The target is an ABM domain-containing protein from Francisella.

Target sequence: MSEKIIVFVRLDSKNGRNSELYELAKKLIEPINSELGCIHYELGCNKDGTVFEVITFTDENSHKVHMDSKHVQNFLAEIKDLDVEIEIEKFKACT

Starting antibody Fv, heavy (HC) and light (LC) chains each numbered sequentially: VH: QVQLQESGPGLVQPSQSLSITCTVSGFSLSYAGVHWVRQSPGKGLEWLGVIWPFGQTRYNAAFISRLSISKDNSKSQVFFKMNSLQTNDTAIYFCVRLSRLRGPYSYWGQGTLVTVSA VL: DVLMTQTPLSLPVSLGDQASISCRSSQTLANEHGVTNLEWYLQKPGQSPKLLIYKVSNLESGVPDRFSGSGSGTDFTLKISRVEAADLGVYYCFQTQKHPYTFGGGTKLEIK

Modelled complex:
């Protein structure tokens, strides 16, 4: 039985375009929530404008499928001009 | 524990290329960026560039014409290449992890000295 | 590029003195939400720089509370309330607000 995993992502536009970054990330809400292996997806931002995502996957393979998905690949292409700093942490859920 | 370690050539002749390998442990290159910084005598510290988890790079504009950063996530290695070295490129070169999610917020390699001399 | 100017370049002290190091940026370092990514590092001879302070005033884990950071806009200060031998070395300010990231020129804290 594969363990659930929780992924936390920090995104920060280093050319000051976090509002645009957030709007592009909003396009991911429906496709990510439609992934069979996605249990939960939250998109938010801090007062400093930094964009955060929290995603729970059913297993490691579901995370890999998410990373290879067309909607994620399209998002990464769309943010190329925004000079985005990306940092990711992954946790196994304690269940 | 997070560790970074640079391995470079030591001595390079002018007009040659510099290649340095940063080997990391205690974290995944798929989840964190790796920055490059150098320290030259009398000039202090200079940020050179970064490679992000998905392979995107950003370079200091002063170096962009001759700098290339790449990586192999499966080997936990980041590759730094700089072309057309001159004597003023003599420096200690560091690979650095700058964390912004949680502390510790900065991890530095020991650095590798590169001397550019005819 | 954001130019970071540190003063003084050398700061001779006696142990137990208060020390103050200034860092000035050529541009305002606050983002549109008022957050400033300004850091202070200490480098001892033969060692890599070690982070002391991030986001102007927050101490890194394990850094003694005799260190403090302050400032806003373009003017930033590191203070040491009572200098100890372990505090000697070169101090750098570093901004990670705007690419390219840039360091100050350094301030050497040394014994009189």

All structures and binding effects here are predictions from modelled interfaces, not measurements.

## Variant 1

Q: What do HC S30G, Y31S and S99G do together with LC H33F?

A: Predicted binding is greatly reduced, and no reliable pose emerges. In the baseline, HC Tyr31 in CDR-H1 lies against target Ile88 and Lys90, hydrogen-bonding to both, while HC Ser30 grazes Ile88. HC Ser99 bonds to target Glu87, and LC His33 covers target Lys47, Asp48 and Gly49. Smaller side chains may surrender contacts and loosen the loops, but no swap can be singled out.

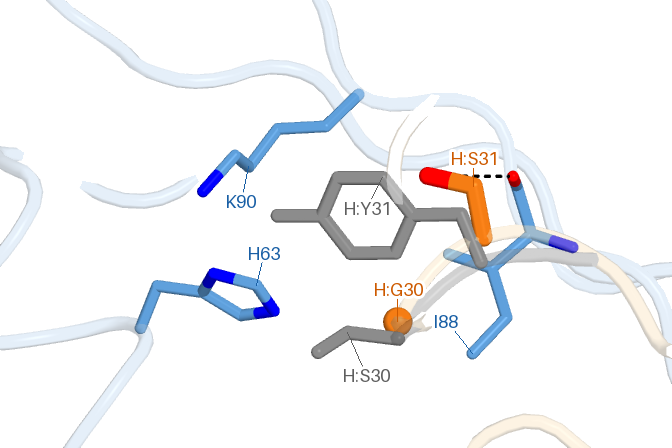
HC Y31S and S30G near target His63, Ile88 and Lys90, with old side chains gray, new ones orange and target residues blue. Here and below, any dashes link polar atoms that lie close in one sampled model; the text follows the consensus of the predictions, so the two can differ.

## Variant 2

Q: How does HC R58I with L101Q fare?

A: It is far inferior by the score, with no dependable pose. HC Arg58 in CDR-H2 forms a salt bridge with target Asp83, which isoleucine cannot make. HC Leu101 in CDR-H3 rests on target Phe8, Arg10 and Glu87, a patch that polar glutamine may suit less well.

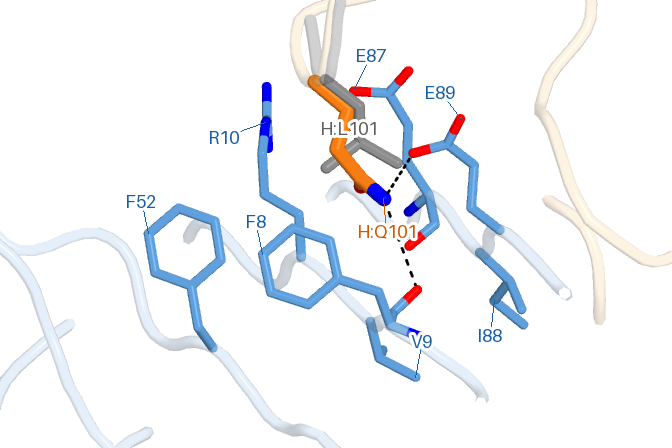
HC L101Q near target Phe8, Arg10 and Glu87.

## Variant 3

Q: What follows from HC S99P and L101Y, both in CDR-H3?

A: Computed binding goes down sharply, and the pose is uncertain. Proline lacks the hydroxyl that HC Ser99 offers target Glu87, and it constrains the backbone. Tyrosine may also be too bulky for the leucine's place beside target Phe8.

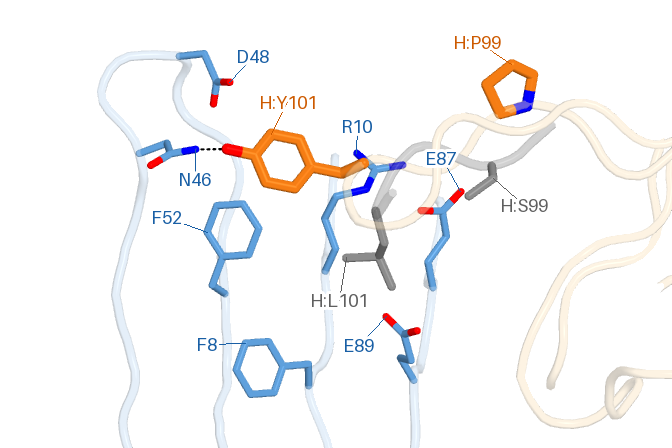
HC L101Y and S99P near target Phe8, Arg10 and Glu87.

## Variant 4

Q: What is the effect of HC Y31K, R97A and R102Q with LC V35P?

A: The set is predicted to diminish binding greatly and yields no trustworthy pose. HC Arg97 and Arg102 pair with target Glu87 and Glu89, so neutralizing both plausibly costs attraction to this acidic strand. HC Lys31 also brings positive charge toward target Lys90, and proline replaces the LC valine touching target Asp48.

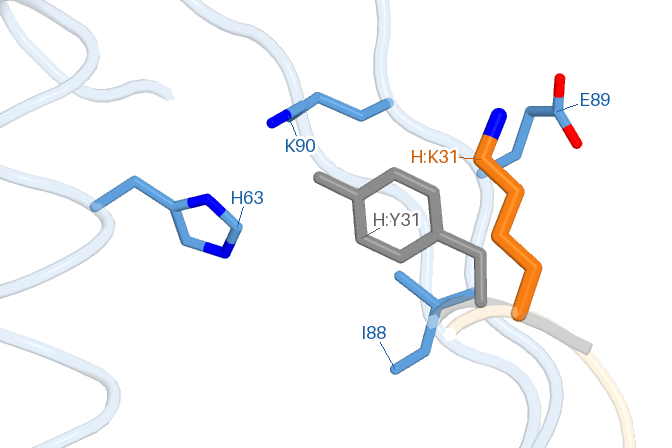
HC Y31K near target Ile88 and Lys90.

## Variant 5

Q: How does HC R58K with LC E32H compare?

A: Predicted binding is improved, and this becomes the baseline. HC Lys58 keeps the salt bridge to target Asp83, so either positive residue can serve. LC Glu32 in CDR-L1 only brushed target Gly16, Asn18 and Ser19, and histidine makes no consistent contact. The contacts do not explain the gain.

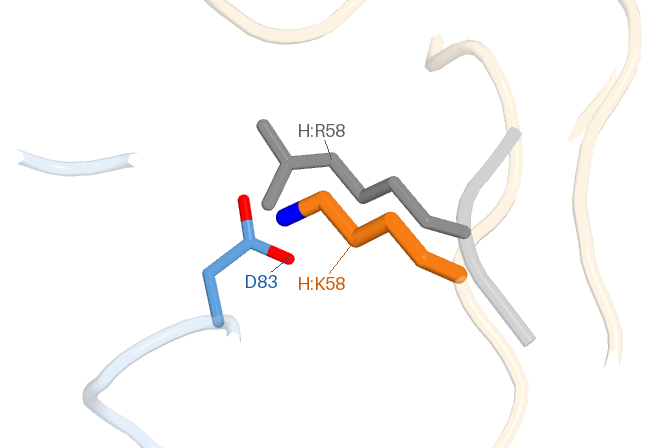
HC R58K beside target Asp83.

## Variant 6

Q: What happens with HC Q56V and LC N37D?

A: Predicted binding is essentially unchanged, so the baseline stays. LC Asp37 turns a faint contact with target Lys14 into a salt bridge but also sits near target Asp12, where repulsion may offset the benefit. HC Val56 loses glutamine's marginal contacts with target Leu76 and Ile86.

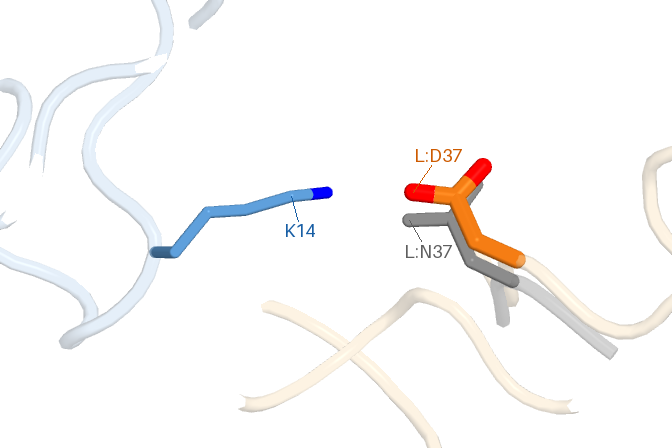
LC N37D beside target Lys14.

## Variant 7

Q: What comes of HC P53D, F54S, S99P and R102M?

A: This variant is expected to be a much weaker binder, and it cannot be placed reliably. HC Pro53 and Phe54 in CDR-H2 cover a hydrophobic patch of target Met67, Leu76, Ile86 and Ile88, probably a poor home for aspartate and serine. The other swaps remove side chains that bond to target Glu87 and Glu89.

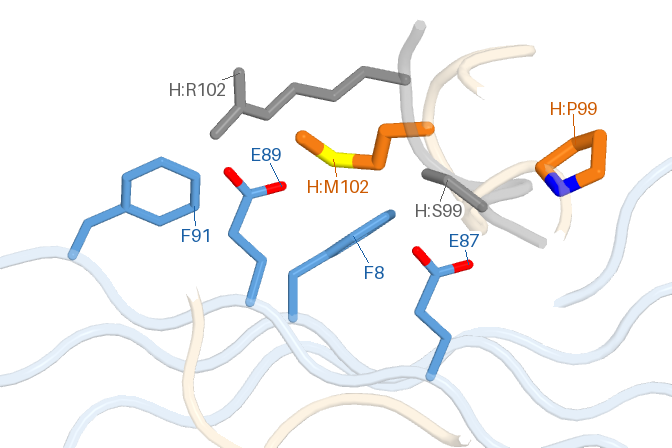
HC R102M and S99P, laid onto the baseline's pose, near target Glu87 and Glu89.

## Variant 8

Q: Where do HC L101Q and R102S with LC T96N leave the design?

A: Computed binding goes down steeply, with no credible pose. The HC swaps replace both the leucine against target Phe8 and the arginine paired with target Glu89, likely weakening the hold of CDR-H3. LC Thr96 in CDR-L3 shares a backbone hydrogen bond with target Lys14, whose fate is unknown.

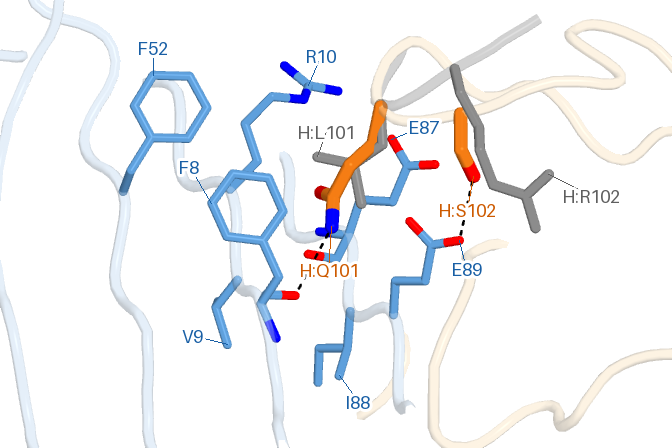
HC L101Q and R102S near target Phe8, Arg10, Glu87 and Glu89.

## Variant 9

Q: How do HC L101F and R102P with LC H33N and N37L perform?

A: They are far inferior by the score. HC Phe101 still meets target Phe8 and Arg10 and reaches Phe52, but loses leucine's contacts with Glu87 and Ile88, including the backbone hydrogen bond. HC Pro102 cannot form the salt bridge to target Glu89, and the HC Arg97 bridge to Glu87 also disappears, suggesting a displaced loop. LC Asn33 keeps the bond to target Lys47 but leaves Gly49, while LC Leu37 remains peripheral.

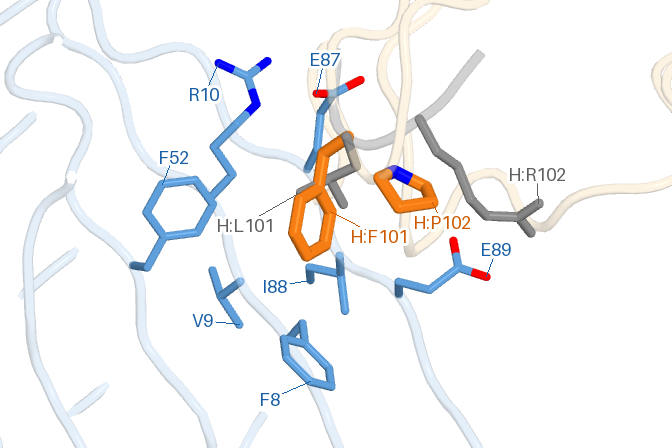
HC L101F and R102P near target Phe8, Phe52, Glu87 and Glu89.

## Variant 10

Q: What do LC V35A and H99M bring?

A: The pair is predicted to boost binding and is carried forward. LC Ala35 still touches target Asp48. LC Met99 in CDR-L3 gives up histidine's hydrogen bond to target Asp83 but stays against Lys14 and Asp83, and HC Trp52 gains contact with target Ile86. Flexible methionine may fit better along the lysine's hydrocarbon stem, though neither swap is tested alone.

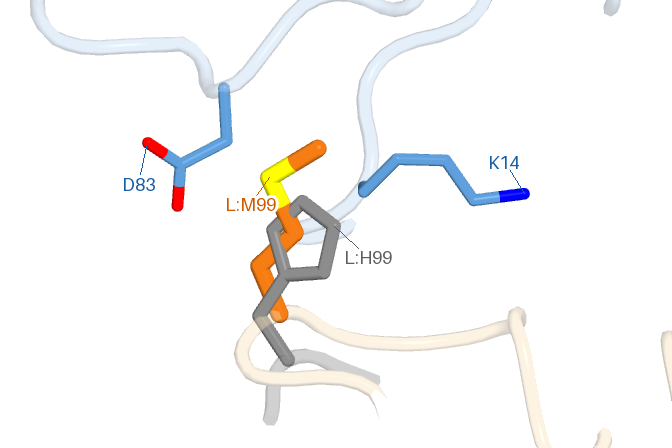
LC H99M beside target Lys14 and Asp83.

## Variant 11

Q: What results from HC Y31K with LC N31T, K98R and Y101L?

A: Predicted binding is reduced by a wide margin. LC Thr31 loses asparagine's hydrogen bond to the target Asp48 backbone. LC Leu101 loses both tyrosine's contact with target Lys14 and its bond to Glu85. HC Lys31 keeps the backbone bond to target Ile88 but drops the His63 contact and Lys90 bond, while LC Arg98 stays marginal. The lost light-chain anchors are a plausible cause.

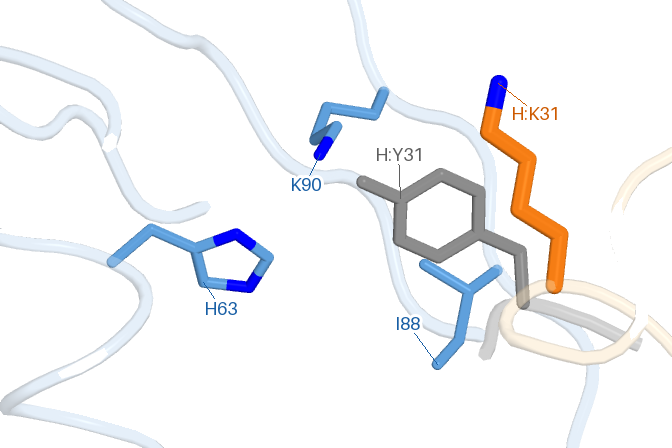
HC Y31K near target His63, Ile88 and Lys90.

## Variant 12

Q: How does HC A32F combine with LC H33Y and Q97T?

A: Computed binding stays about level, and the baseline is kept. HC Phe32 makes a new contact with target Glu87, but HC Arg97 and Ser99 lose their bonds to that residue. LC Tyr33 trades contact with target Lys47 for a hydrogen bond to Ser19, and LC Thr97 only skims target Lys14. Gains and losses may cancel.

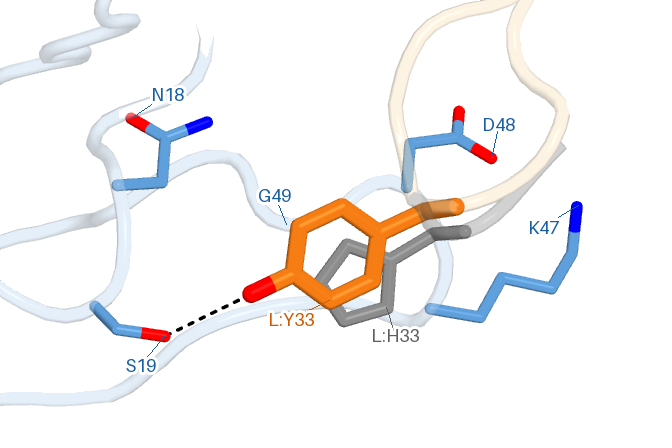
LC H33Y near target Ser19, Lys47, Asp48 and Gly49.

## Variant 13

Q: And HC A32F with LC H33F?

A: This one is expected to be a weaker binder. HC Phe32 again touches target Glu87 while the HC Arg97 and Ser99 bonds vanish, suggesting that the ring crowds them out. HC Trp52 also leaves target Ile86. LC Phe33 lies on target Asp48 and Gly49, without the previous variant's hydroxyl to reach Ser19.

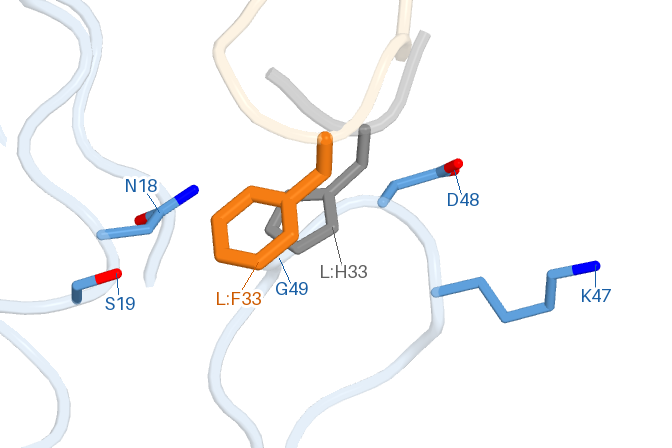
LC H33F near target Ser19, Asp48 and Gly49.

## Variant 14

Q: What is the outcome of HC Y31N with LC H32E and H33F?

A: Computed binding goes up, giving a new baseline. HC Asn31 leaves target His63 and Lys90 but keeps the backbone bond to Ile88, so the ring appears dispensable. The restored LC Glu32 bonds to target Ser19, LC Phe33 covers Asp48 and Gly49, and LC Met99 gains a backbone bond to Lys14. These bonds may outweigh HC Arg100 approaching the like-charged target Arg10. LC H33F evidently depends on its accompanying swaps.

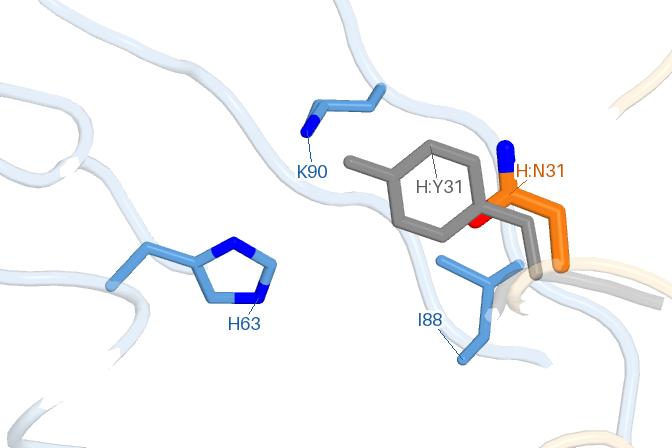
HC Y31N near target His63, Ile88 and Lys90.

## Variant 15

Q: What about HC L101I with LC F33Y, K55V and Y101R?

A: The combination is predicted to diminish binding severely. HC Ile101 keeps leucine's contacts, and LC Tyr33 adds contacts with target Asn18 and Ser19, so the trouble probably lies elsewhere. LC Val55 in CDR-L2 loses lysine's salt bridge to target Asp48. LC Arg101 abandons the bond to target Glu85 and places positive charge beside Lys14.

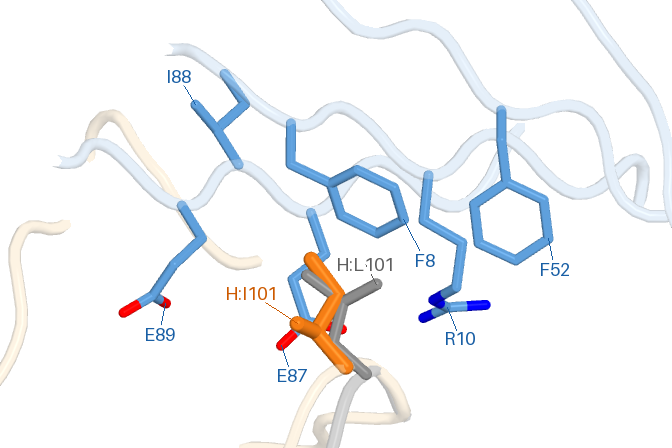
HC L101I near target Phe8, Arg10 and Glu87.

## Variant 16

Q: How do HC N31F and W52Y fare?

A: The variant is inferior by the score. HC Phe31 regains contact with target His63 and Lys90 and keeps the Ile88 backbone bond. HC Tyr52 sits against target Glu85, as tryptophan did. Its smaller ring may cover that strand less well, but the contacts offer no clear explanation.

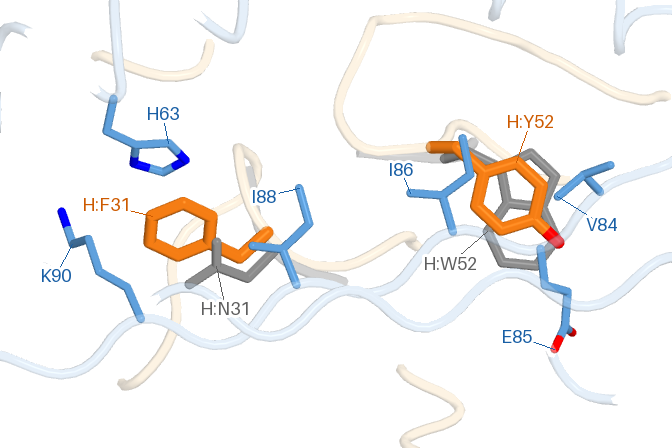
HC N31F and W52Y near target His63, Glu85, Ile88 and Lys90.

## Variant 17

Q: What do HC G55D, Q56I and Y105K do with LC Q97T?

A: Predicted binding is improved, and all are adopted. HC Asp55 and Lys105 make no lasting target contact, while HC Ile56 grazes target Leu76 and Ile86 and LC Thr97 grazes Lys14. Elsewhere, HC Trp52 gains target Val84, and LC Glu32 shifts from target Ser19 to Gly16 and the Asn18 backbone. HC Arg100 also escapes its close charge pairing with target Arg10. The benefit may therefore be indirect.

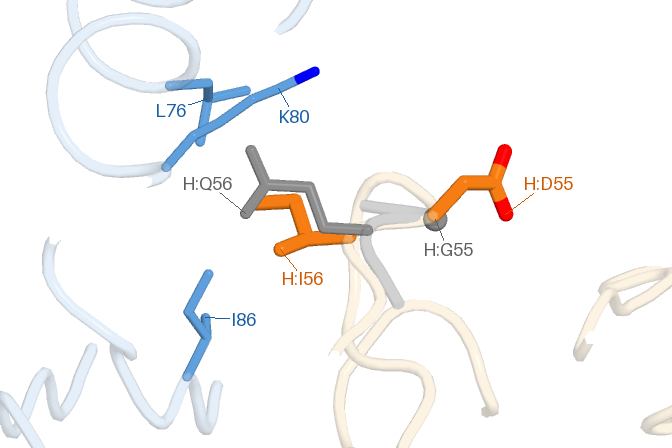
HC Q56I and G55D near target Leu76, Lys80 and Ile86.

## The resulting design

Variant 17 is the best overall, with a confidently modelled interface and much stronger predicted binding than the start. It carries HC Y31N, G55D, Q56I, R58K and Y105K, plus LC H33F, V35A, Q97T and H99M.

Final sequence: VH: QVQLQESGPGLVQPSQSLSITCTVSGFSLSNAGVHWVRQSPGKGLEWLGVIWPFDITKYNAAFISRLSISKDNSKSQVFFKMNSLQTNDTAIYFCVRLSRLRGPKSYWGQGTLVTVSA VL: DVLMTQTPLSLPVSLGDQASISCRSSQTLANEFGATNLEWYLQKPGQSPKLLIYKVSNLESGVPDRFSGSGSGTDFTLKISRVEAADLGVYYCFQTTKMPYTFGGGTKLEIK

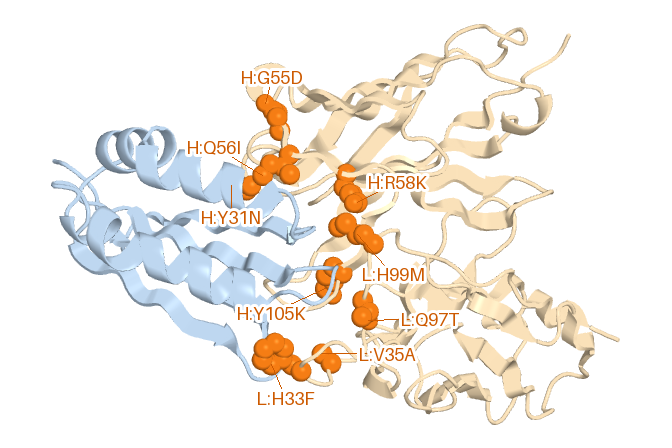
The final complex, with the target pale blue, the binder pale orange and side chains that differ from the start as orange spheres.

## What this target wants

The predictions favor positive side chains facing the target's acids: HC Lys58 at Asp83, HC Arg97 at Glu87, HC Arg102 at Glu89 and LC Lys55 at Asp48. They also favor hydrophobic cover, with HC Trp52, Pro53 and Phe54 over the target's Val84 to Ile88 stretch and neighboring Met67 and Leu76, and HC Leu101 against target Phe8.

Backbone hydrogen bonds tie HC Asn31 to target Ile88, and HC Arg100 and Leu101 to Glu87. LC Thr96, Met99 and Tyr101 hold target Lys14, with the tyrosine also bonding to Glu85. LC Asn31, Phe33 and Ala35 gather around target Asp48.

Since swaps always come in groups, individual preferences remain inferences. The predictions argue against neutralizing the salt bridges, proline at HC 99 or 102, polar residues on the hydrophobic patches, a ring at HC 32 or 101, and replacing LC Tyr101. They leave more freedom at the margins, such as HC 56 and LC 97.